User: The target is the DUF402 domain-containing protein from Serinicoccus chungangensis.

Target sequence: MIKKVKRPAGVFTWKAHPLGEDEHGHWLFLGQGATWLGPHAAGRVSVDAVVLVSPGQPWVTWWVDDPADPGVELDVCLPPAPSEQGDRWSYVDLELDPVLHVRTGQVEVQDWDEFGESVDTGIMDRATADLALQTAQKLRHLLAGPAPEWLPLGWSRLARAAGRPAPGPDHYAP

Starting nanobody, numbered sequentially along the chain: DVQLQASGGGSVQAGGSLRLSCVASQNLLDFKELGWYRQVPGSQRERVALIVGFLLEFAGSVEGRFTISRDNAKNSIYLQMNNLKPEDSAVYYCRAYSKREYWGQGTQVTVSS

Co-folded model of the target and the binder:
């Protein structure tokens, strides 16, 4: 179970399957058709995805295997919190989403308008906004540079969980 | 500009099925949100089903009965409506959103007892 808190929109939850833990953090899988609930809607994911939760980091990493546009999306957030059993994760989304579009190599930060509105309306205080900006800038730079070790690992974890052959190191590279 | 052409409406008995289609004048990947709204006279348009990135969203009243899909090669989105009920009767509109919203013309769905 993954719980994303968006302010003021509300709470979003995804049914996710734990894949285990390694030195990079906790891995979870959302298969195509996995349910999600929001404050005003419910639905399903349309593709396979893997999530890495790295404790103490102000972001959560999503590998999204969309056949039309596979990508890595980083939710800038307050550091994620585990459930009491440590098998479920909750995080407060801070709006900014660095994204790597793997086929083109394009890196962008999404949702600037939502971020700006949260700051302008006072929902997000200045210290939190500064954290989000610094984190988004760091992650944009990281995604534009040489791939960190855990980046191709997420695609391998996704392929294994989805029952597919593991991709080679360059399978999702530009 | 962006044009959306909706079709597939009609009359069916309760429990029946219909499939709505919407053809866009440009690539569906240009849009952040794609989907269907519906409206009965005297009410606001209400969300029925959306594609938002890799998420599929449904109104609670249609979840489990309706499915939404797209065919990027045909610039088309589809709404499969199963187990239709009289309260599903409405004008259905397709919508695309990127920096602004675009609406198709409505297609009438009528479900009789």
């Amino acid at each position: 179970m993954i719980k994303k808190v968006k302010r003021p929109a509300g709470v979003f939850t995804w049914k996710a399957h734990p894949l285990g833990e390694d030195e990079h953090g906790h891995w979870l899988f959302l298969g195509q058709g996995a349910t999600w609930l929001g404050p005003h809607a419910a639905g399903r994911v349309s593709v396979d995805a893997v999530v890495l939760v790295s404790p103490g980091q102000p972001w959560v990493t999503w590998w999204v295997d969309d056949p039309a546009d596979p990508g890595v999306e980083l939710d800038v957030c307050l550091p994620p919190a585990p459930s009491e059993q440590g098998d479920r994760w909750s995080y407060v989304d801070l709006e900014l989403d660095p994204v790597l579009h793997v086929r083109t190599g394009q890196v962008e930060v999404q949702d600037w308008d939502e971020f700006g509105e949260s700051v302008d309306t006072g929902i997000m205080d200045r210290a939190t906004a500064d954290l989000a900006l610094q984190t988004a800038q760091k992650l944009r730079h990281l995604l534009a540079g040489p791939a960190p070790e855990w980046l191709p690992l997420g695609w391998s974890r996704l392929a294994r969980a989805a029952g597919r052959p593991a991709p080679g190191p360059d399978h999702y590279a530009p | 500009d962006v044009q959306l052409q909706a079709s597939g409406g009609g009359s069916v008995q309760a429990g029946g099925s219909l499939r709505l289609s919407c053809v866009a004048s440009q690539n569906l990947l240009d849009f952040k949100e794609l989907g269907w709204y519906r409206q009965v006279p005297g009410s606001q348009r209400e969300r029925v089903a959306l594609i938002v990135g890799f998420l599929l969203e449904f109104a609670g009243s249609v979840e489990g009965r309706f499915t939404i899909s797209r065919d990027n090669a045909k610039n088309s989105i589809y709404l499969q409506m199963n187990n239709l009920k009289p309260e599903d009767s409405a004008v259905y509109y397709c919508r695309a959103y990127s920096k602004r919203e675009y609406w198709g013309q409505g297609t009438q769905v009528t479900v009789s007892s």

Expert: The structures and binding effects here are all computed, so they are presumably reasonable guesses but not measurements.

User: The first step changes the binder's leucine 55 to asparagine, serine 98 to alanine and arginine 100 to aspartate. Leu55, in CDR2, rests against target Trp36 and Val45; the CDR3 pair has no steady contact. Claim: variant and parent bind about equally. True or false?

Expert: False; the variant is predicted to bind worse and cannot be placed reliably. Losing leucine's nonpolar contact may matter, but the replacements can't be separated.

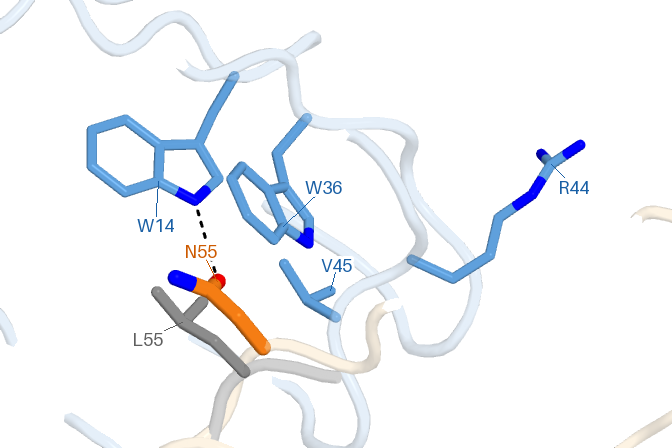
Leucine 55 to asparagine near target Trp14, Trp36 and Val45, with the old side chain gray, the new orange and target residues blue. Throughout, dashed lines are the polar contacts of just the one model drawn; the text follows the consensus of the predictions, so the two can differ.

User: Assess whether glycine 53 to asparagine, phenylalanine 54 to tyrosine and leucine 55 to phenylalanine together damage binding. Gly53 grazes target Ser46. Phe54 lies against target Val45, Val47, Trp62 and Val64, its backbone hydrogen-bonded to Ser46.

Expert: They do; predicted binding suffers badly, with no dependable pose. Enlarging three consecutive residues may crowd this part of CDR2.

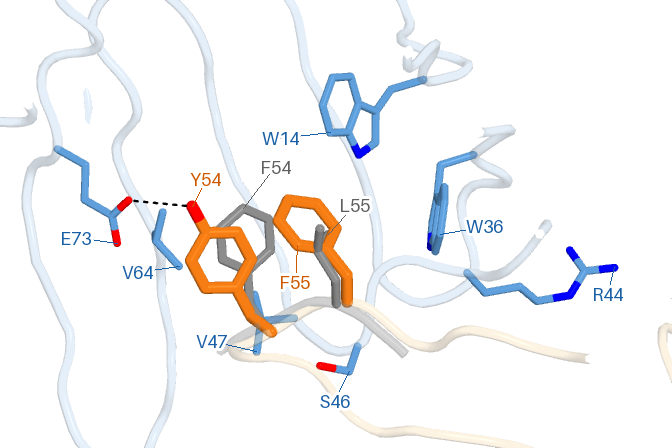
Phenylalanine 54 to tyrosine and leucine 55 to phenylalanine, near target Trp36, Val47 and Val64.

User: How's binding affected by leucine 55 to glycine alone, at the contact with target Trp36 and Val45?

Expert: Very negatively, in the prediction, and no convincing complex emerges. Glycine offers Trp36 no side chain and makes the backbone more flexible, either of which could contribute.

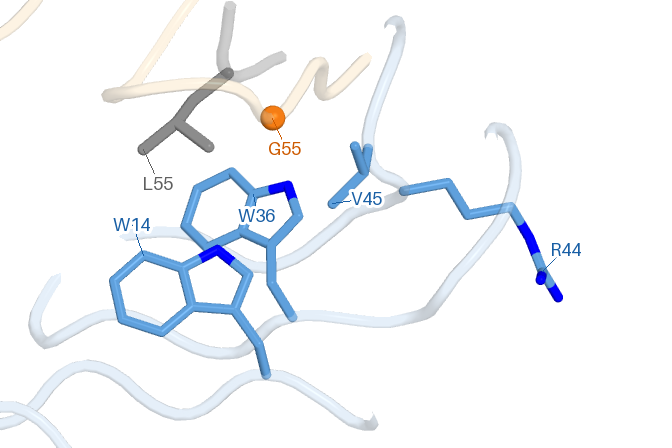
Leucine 55 to glycine, near target Trp14, Trp36 and Val45.

User: Is phenylalanine 54 to aspartate, where the ring meets the target's valines and Trp62, a gain-of-affinity replacement?

Expert: No, it sharply reduces predicted affinity and leaves the pose uncertain. A small charged group probably cannot fill this hydrophobic patch, and stripping its water away is costly.

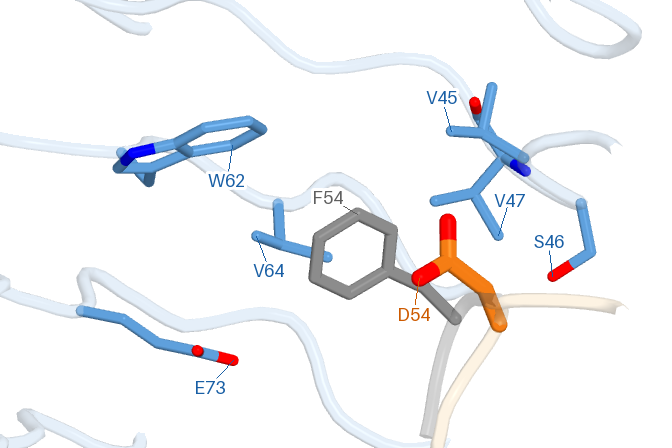
Phenylalanine 54 to aspartate, overlaid on the parent's pose, near target Val45, Val47, Trp62 and Val64.

User: Next come leucine 56 to tyrosine, glutamate 57 to phenylalanine and phenylalanine 58 to arginine. Leu56 touches target Ser46, and its backbone hydrogen-bonds to Trp36 and Arg44. Glu57 leans on target Trp36 and Ala41, while Phe58 pairs backbones with Ala42. Is complex formation favoured or disfavoured?

Expert: Strongly disfavoured, by prediction, with no trustworthy placement. Backbone pairing needs a close approach, which the new rings may obstruct. The starting design stays the parent.

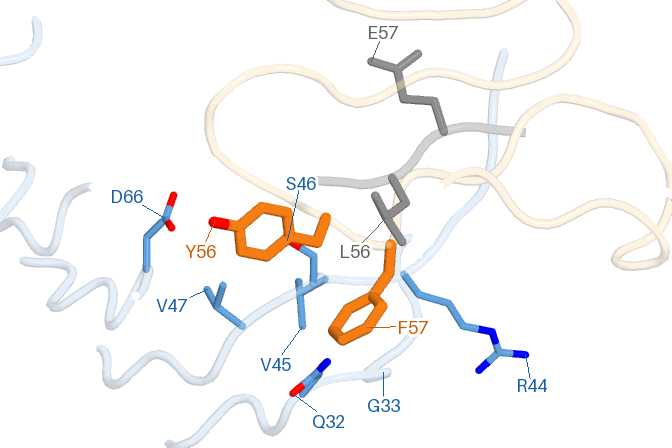
Leucine 56 to tyrosine and glutamate 57 to phenylalanine, overlaid on the parent's pose, near target Arg44, Val45 and Ser46.

User: Can you tell me whether binding gets worse or better with phenylalanine 54 to tryptophan, at that same valine-lined patch?

Expert: Better, most likely, according to the prediction. Trp54 keeps the hydrophobic contacts and the backbone bonds to target Ser46, and adds a hydrogen bond to target Glu73. The indole seems to fit the patch while offering a donor that phenylalanine lacks. This becomes the parent.

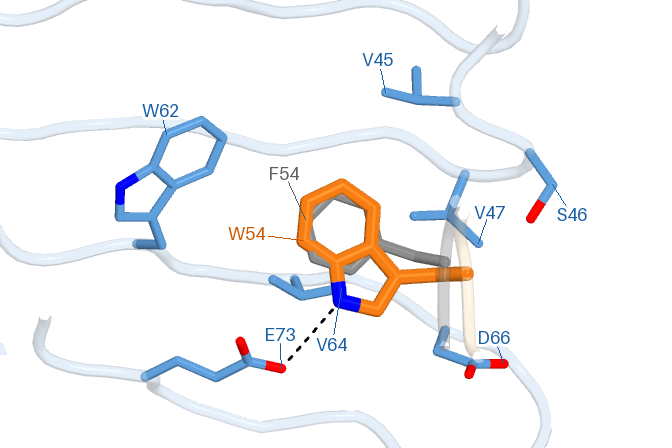
Phenylalanine 54 to tryptophan, near target Val47, Trp62, Val64 and Glu73.

User: Now take tryptophan 54 to phenylalanine, leucine 55 to asparagine and arginine 100 to aspartate. Trp54 holds the patch and target Glu73, Leu55 touches target Trp36, and Arg100 has no lasting partner. Claim: this binds about as well as the parent. True or false?

Expert: False; modelled binding is far worse, without a credible pose. The variant is the first step's minus Ala98, so that alanine is unlikely to explain the earlier loss.

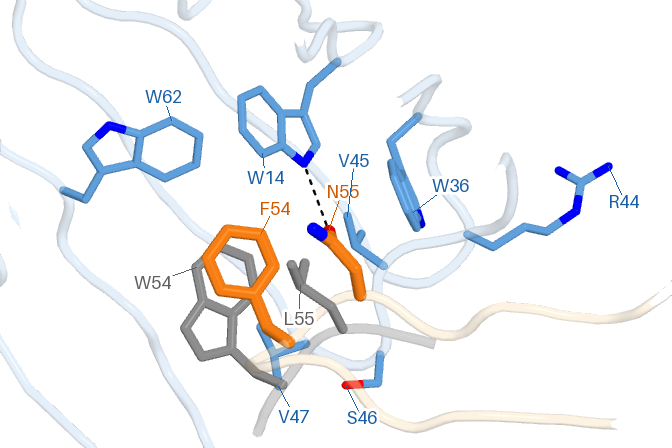
Tryptophan 54 to phenylalanine and leucine 55 to asparagine, near target Trp14, Trp36 and Trp62.

User: Assess whether leucine 55 to asparagine by itself, beside target Trp36, damages binding.

Expert: It does; predicted binding suffers greatly. Asn55 stays against Trp36 and hydrogen-bonds to it and to target Trp14, but binder Phe58 loses its backbone bond to target Ala42. The loop may shift unfavourably in this parent, though the contacts don't explain so large a drop.

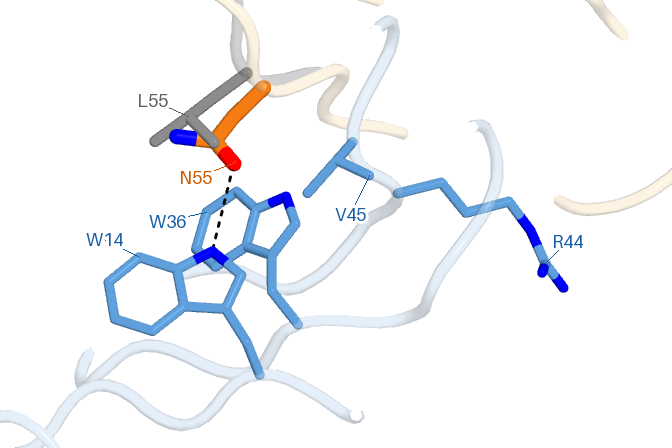
Leucine 55 to asparagine, near target Trp14, Trp36 and Arg44.

User: How's binding affected by leucine 55 to asparagine, glutamate 57 to serine and arginine 100 to aspartate together? Leu55 and Glu57 both touch target Trp36, while Arg100 has no steady contact.

Expert: Positively, in the prediction, making this the parent. Asn55 hydrogen-bonds to target Trp14 while touching Trp36, Ser57 hydrogen-bonds to the backbone of target Ala42, and Asp100 finds no regular partner.

Elsewhere, binder Trp54 reaches target Trp14, and binder Lys32 and Arg70 form salt bridges with target Glu114 and Asp66, respectively. Binder Trp54, Phe58 and Glu63 lose their links to target Glu73, Ala42 and Arg44, in that order. Perhaps the small serine lets the loop settle in a way that suits asparagine, but no variant isolates its effect.

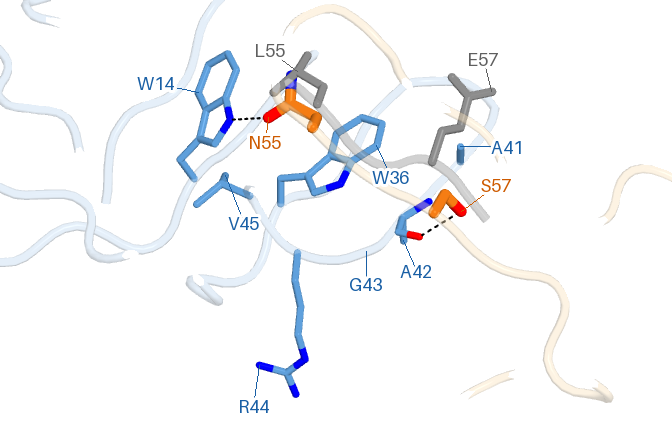
Leucine 55 to asparagine and glutamate 57 to serine, near target Trp14, Trp36 and Ala42.

User: Is serine 98 to alanine a gain-of-affinity replacement? This CDR3 serine makes no steady target contact.

Expert: No, predicted affinity is about unchanged. Ala98 also stays out of contact, so the hydroxyl probably contributes little. The parent keeps serine.

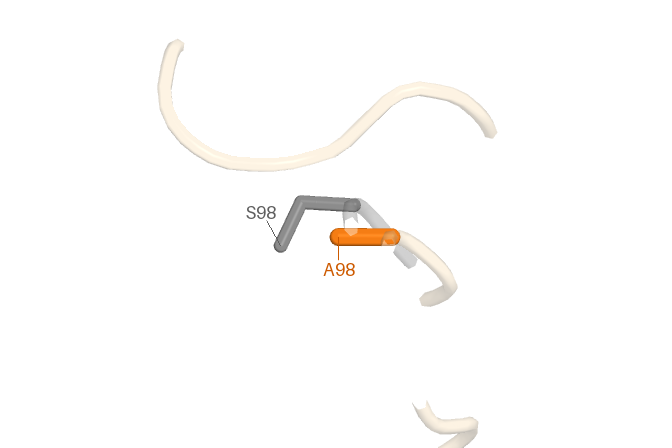
Serine 98 to alanine, with no target residue near enough to draw.

User: Consider leucine 29 to lysine, tryptophan 54 to phenylalanine and lysine 99 to arginine. Leu29, in CDR1, brushes target Asp69 and His101. Trp54 covers the hydrophobic patch, now including target Trp14, and Lys99 has no stable partner. Is complex formation favoured or disfavoured?

Expert: Favoured, as modelled, and all three are carried forward. Lys29 lies against target Asp69 and forms a salt bridge with it, Phe54 keeps tryptophan's contacts, and Arg99 just reaches target Asp113 and Glu117. Binder Arg70 loses its bridge to target Asp66.

Matching lysine to an acidic loop is a plausible source of the gain, though untested alone. With the Glu73 bond already gone, tryptophan may have had little left to offer over phenylalanine.

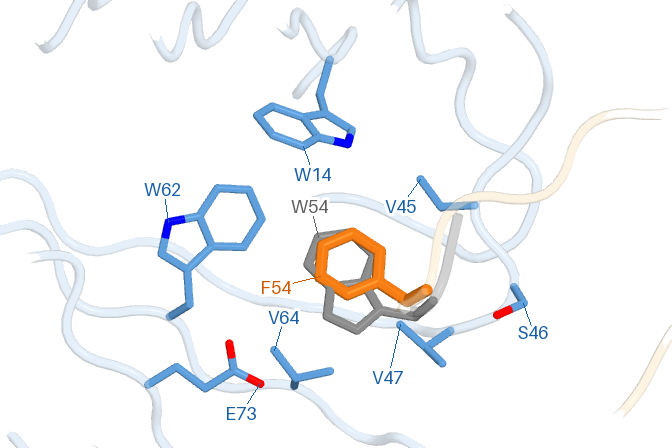
Tryptophan 54 to phenylalanine, near target Trp14, Val47, Trp62 and Val64.

User: Does binding get worse or better with phenylalanine 54 to arginine, leucine 56 to phenylalanine and serine 57 to asparagine? Phe54 fills the patch, Leu56 makes backbone bonds to target Trp36 and Arg44, and Ser57 bonds to target Ala42.

Expert: Most likely much worse; the prediction finds no reliable arrangement. Arginine brings charge to a nonpolar surface, and its larger neighbours may disturb the backbone pairing.

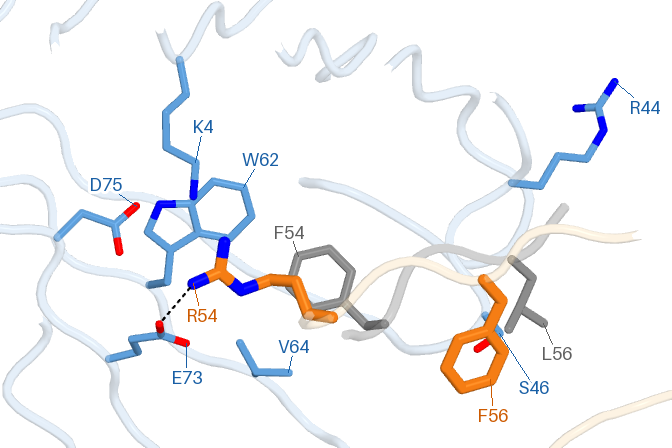
Phenylalanine 54 to arginine and leucine 56 to phenylalanine, near target Arg44, Trp62 and Glu73.

User: Asn55 touches target Trp14 and Trp36 and hydrogen-bonds to Trp14. Claim: the asparagine 55 to leucine variant and the parent bind about equally. True or false?

Expert: False; it is predicted to bind far worse. Leu55 touches both tryptophans and target Val45, but the hydrogen bond disappears and binder Phe54 loses contact with Trp14. Leucine beat asparagine in an earlier parent, so the preference apparently depends on the rest of the binder, possibly residue 57.

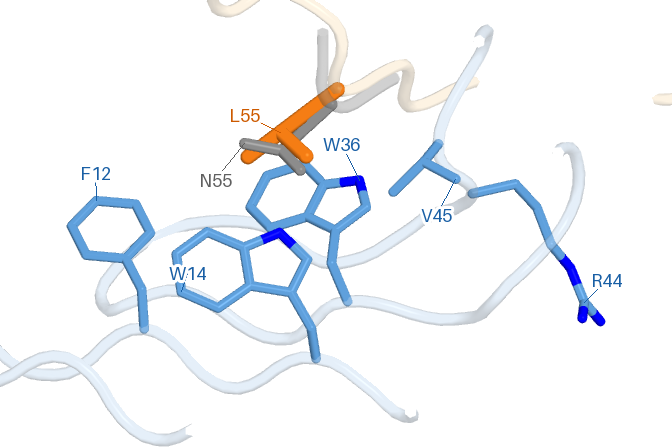
Asparagine 55 to leucine, near target Trp14, Trp36 and Val45.

User: Assess whether phenylalanine 54 to isoleucine, leucine 56 to phenylalanine and serine 57 to threonine damage binding. The old residues meet the target's hydrophobic patch, its Arg44 and Ser46, and its Ala42 backbone, respectively.

Expert: They do; expected binding falls steeply and the pose is unresolved. Isoleucine is hydrophobic but may not cover the patch as a flat ring does. The other replacements could equally be responsible.

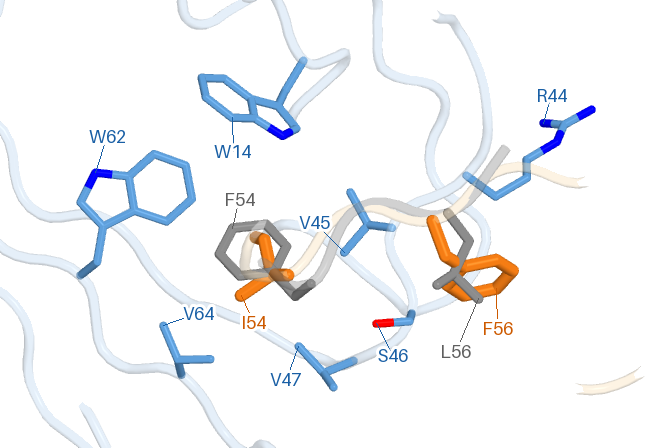
Phenylalanine 54 to isoleucine and leucine 56 to phenylalanine, near target Val45, Ser46 and Trp62.

User: How's binding affected by lysine 29 to leucine, asparagine 55 to leucine and arginine 99 to lysine? Lys29 pairs with target Asp69, Asn55 bonds to target Trp14, and Arg99 skims target Asp113 and Glu117.

Expert: Very negatively, by prediction. Leu29 touches target Ala68 instead, Leu55 keeps only target Trp36, and Lys99 has no steady contact. Binder Lys32, Arg47 and Phe54 also lose interactions with target Glu114, His40 and Trp14, respectively. Leu55 alone already causes a large drop, so the cost of the other two is unclear.

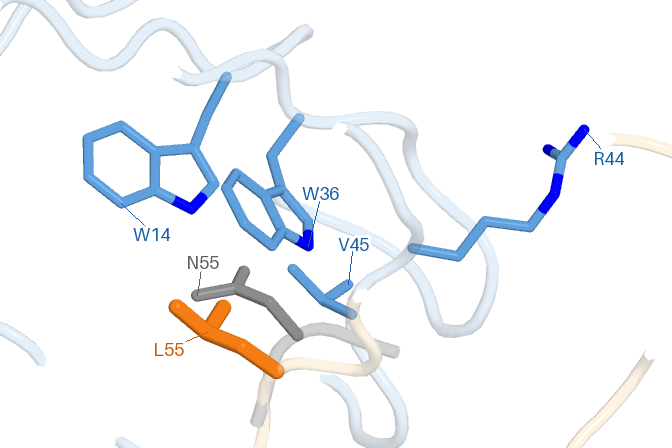
Asparagine 55 to leucine, near target Trp14, Trp36 and Arg44.

User: Do lysine 29 to glycine, phenylalanine 54 to serine and leucine 56 to proline give a gain of affinity? The old residues engage the target's Asp69, its hydrophobic patch and its Arg44 backbone, respectively.

Expert: No, predicted affinity drops heavily, with no believable docking. Glycine cannot form the salt bridge, serine is too small to cover the patch, and proline lacks a backbone NH for pairing. All may contribute.

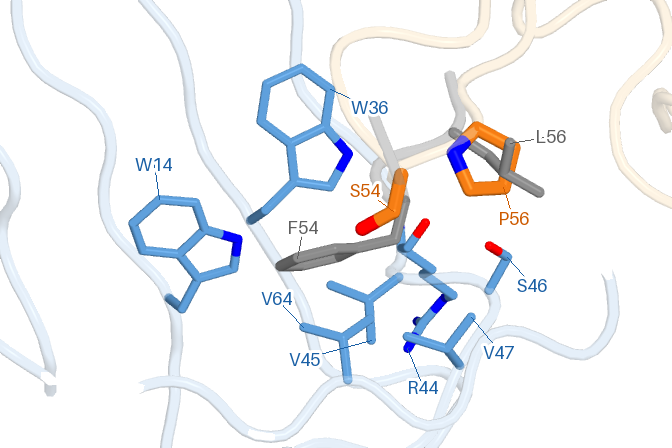
Phenylalanine 54 to serine and leucine 56 to proline, overlaid on the parent's pose, near target Arg44, Val45 and Val47.

User: Which design comes out best, and what does this target want?

Expert: The best is the current parent, predicted to bind far better than the start, with a confidently modelled interface. It carries Lys29, Asn55, Ser57, Arg99 and Asp100.

Final sequence: DVQLQASGGGSVQAGGSLRLSCVASQNLKDFKELGWYRQVPGSQRERVALIVGFNLSFAGSVEGRFTISRDNAKNSIYLQMNNLKPEDSAVYYCRAYSRDEYWGQGTQVTVSS

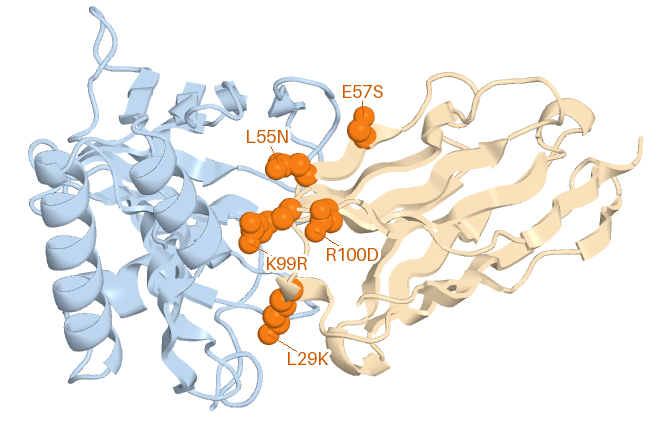
The whole final complex, target pale blue and binder pale orange, with side chains that differ from the start as orange spheres.

The predictions favour an interface carried by CDR2. Binder position 54 suits phenylalanine or tryptophan, set against target Trp14, Val45, Val47, Trp62 and Val64. The backbones of binder residues 54 and 56 pair with target Ser46 and Arg44. Asparagine at 55, bonding to target Trp14, is favoured in the designs that also carry Asp100 and a small serine at 57, which bonds to target Ala42.

Around this core, the favoured design sets Lys29 and Lys32 against target Asp69 and Glu114, and framework Arg47 against the backbone of target His40. CDR3 contributes little direct contact.

The predictions argue against aspartate at 54, glycine at 55, and choosing residue 55 without regard to its surroundings. Other non-aromatic residues at 54, and aromatics or proline at 56, also look unfavourable, although they appear only in combinations.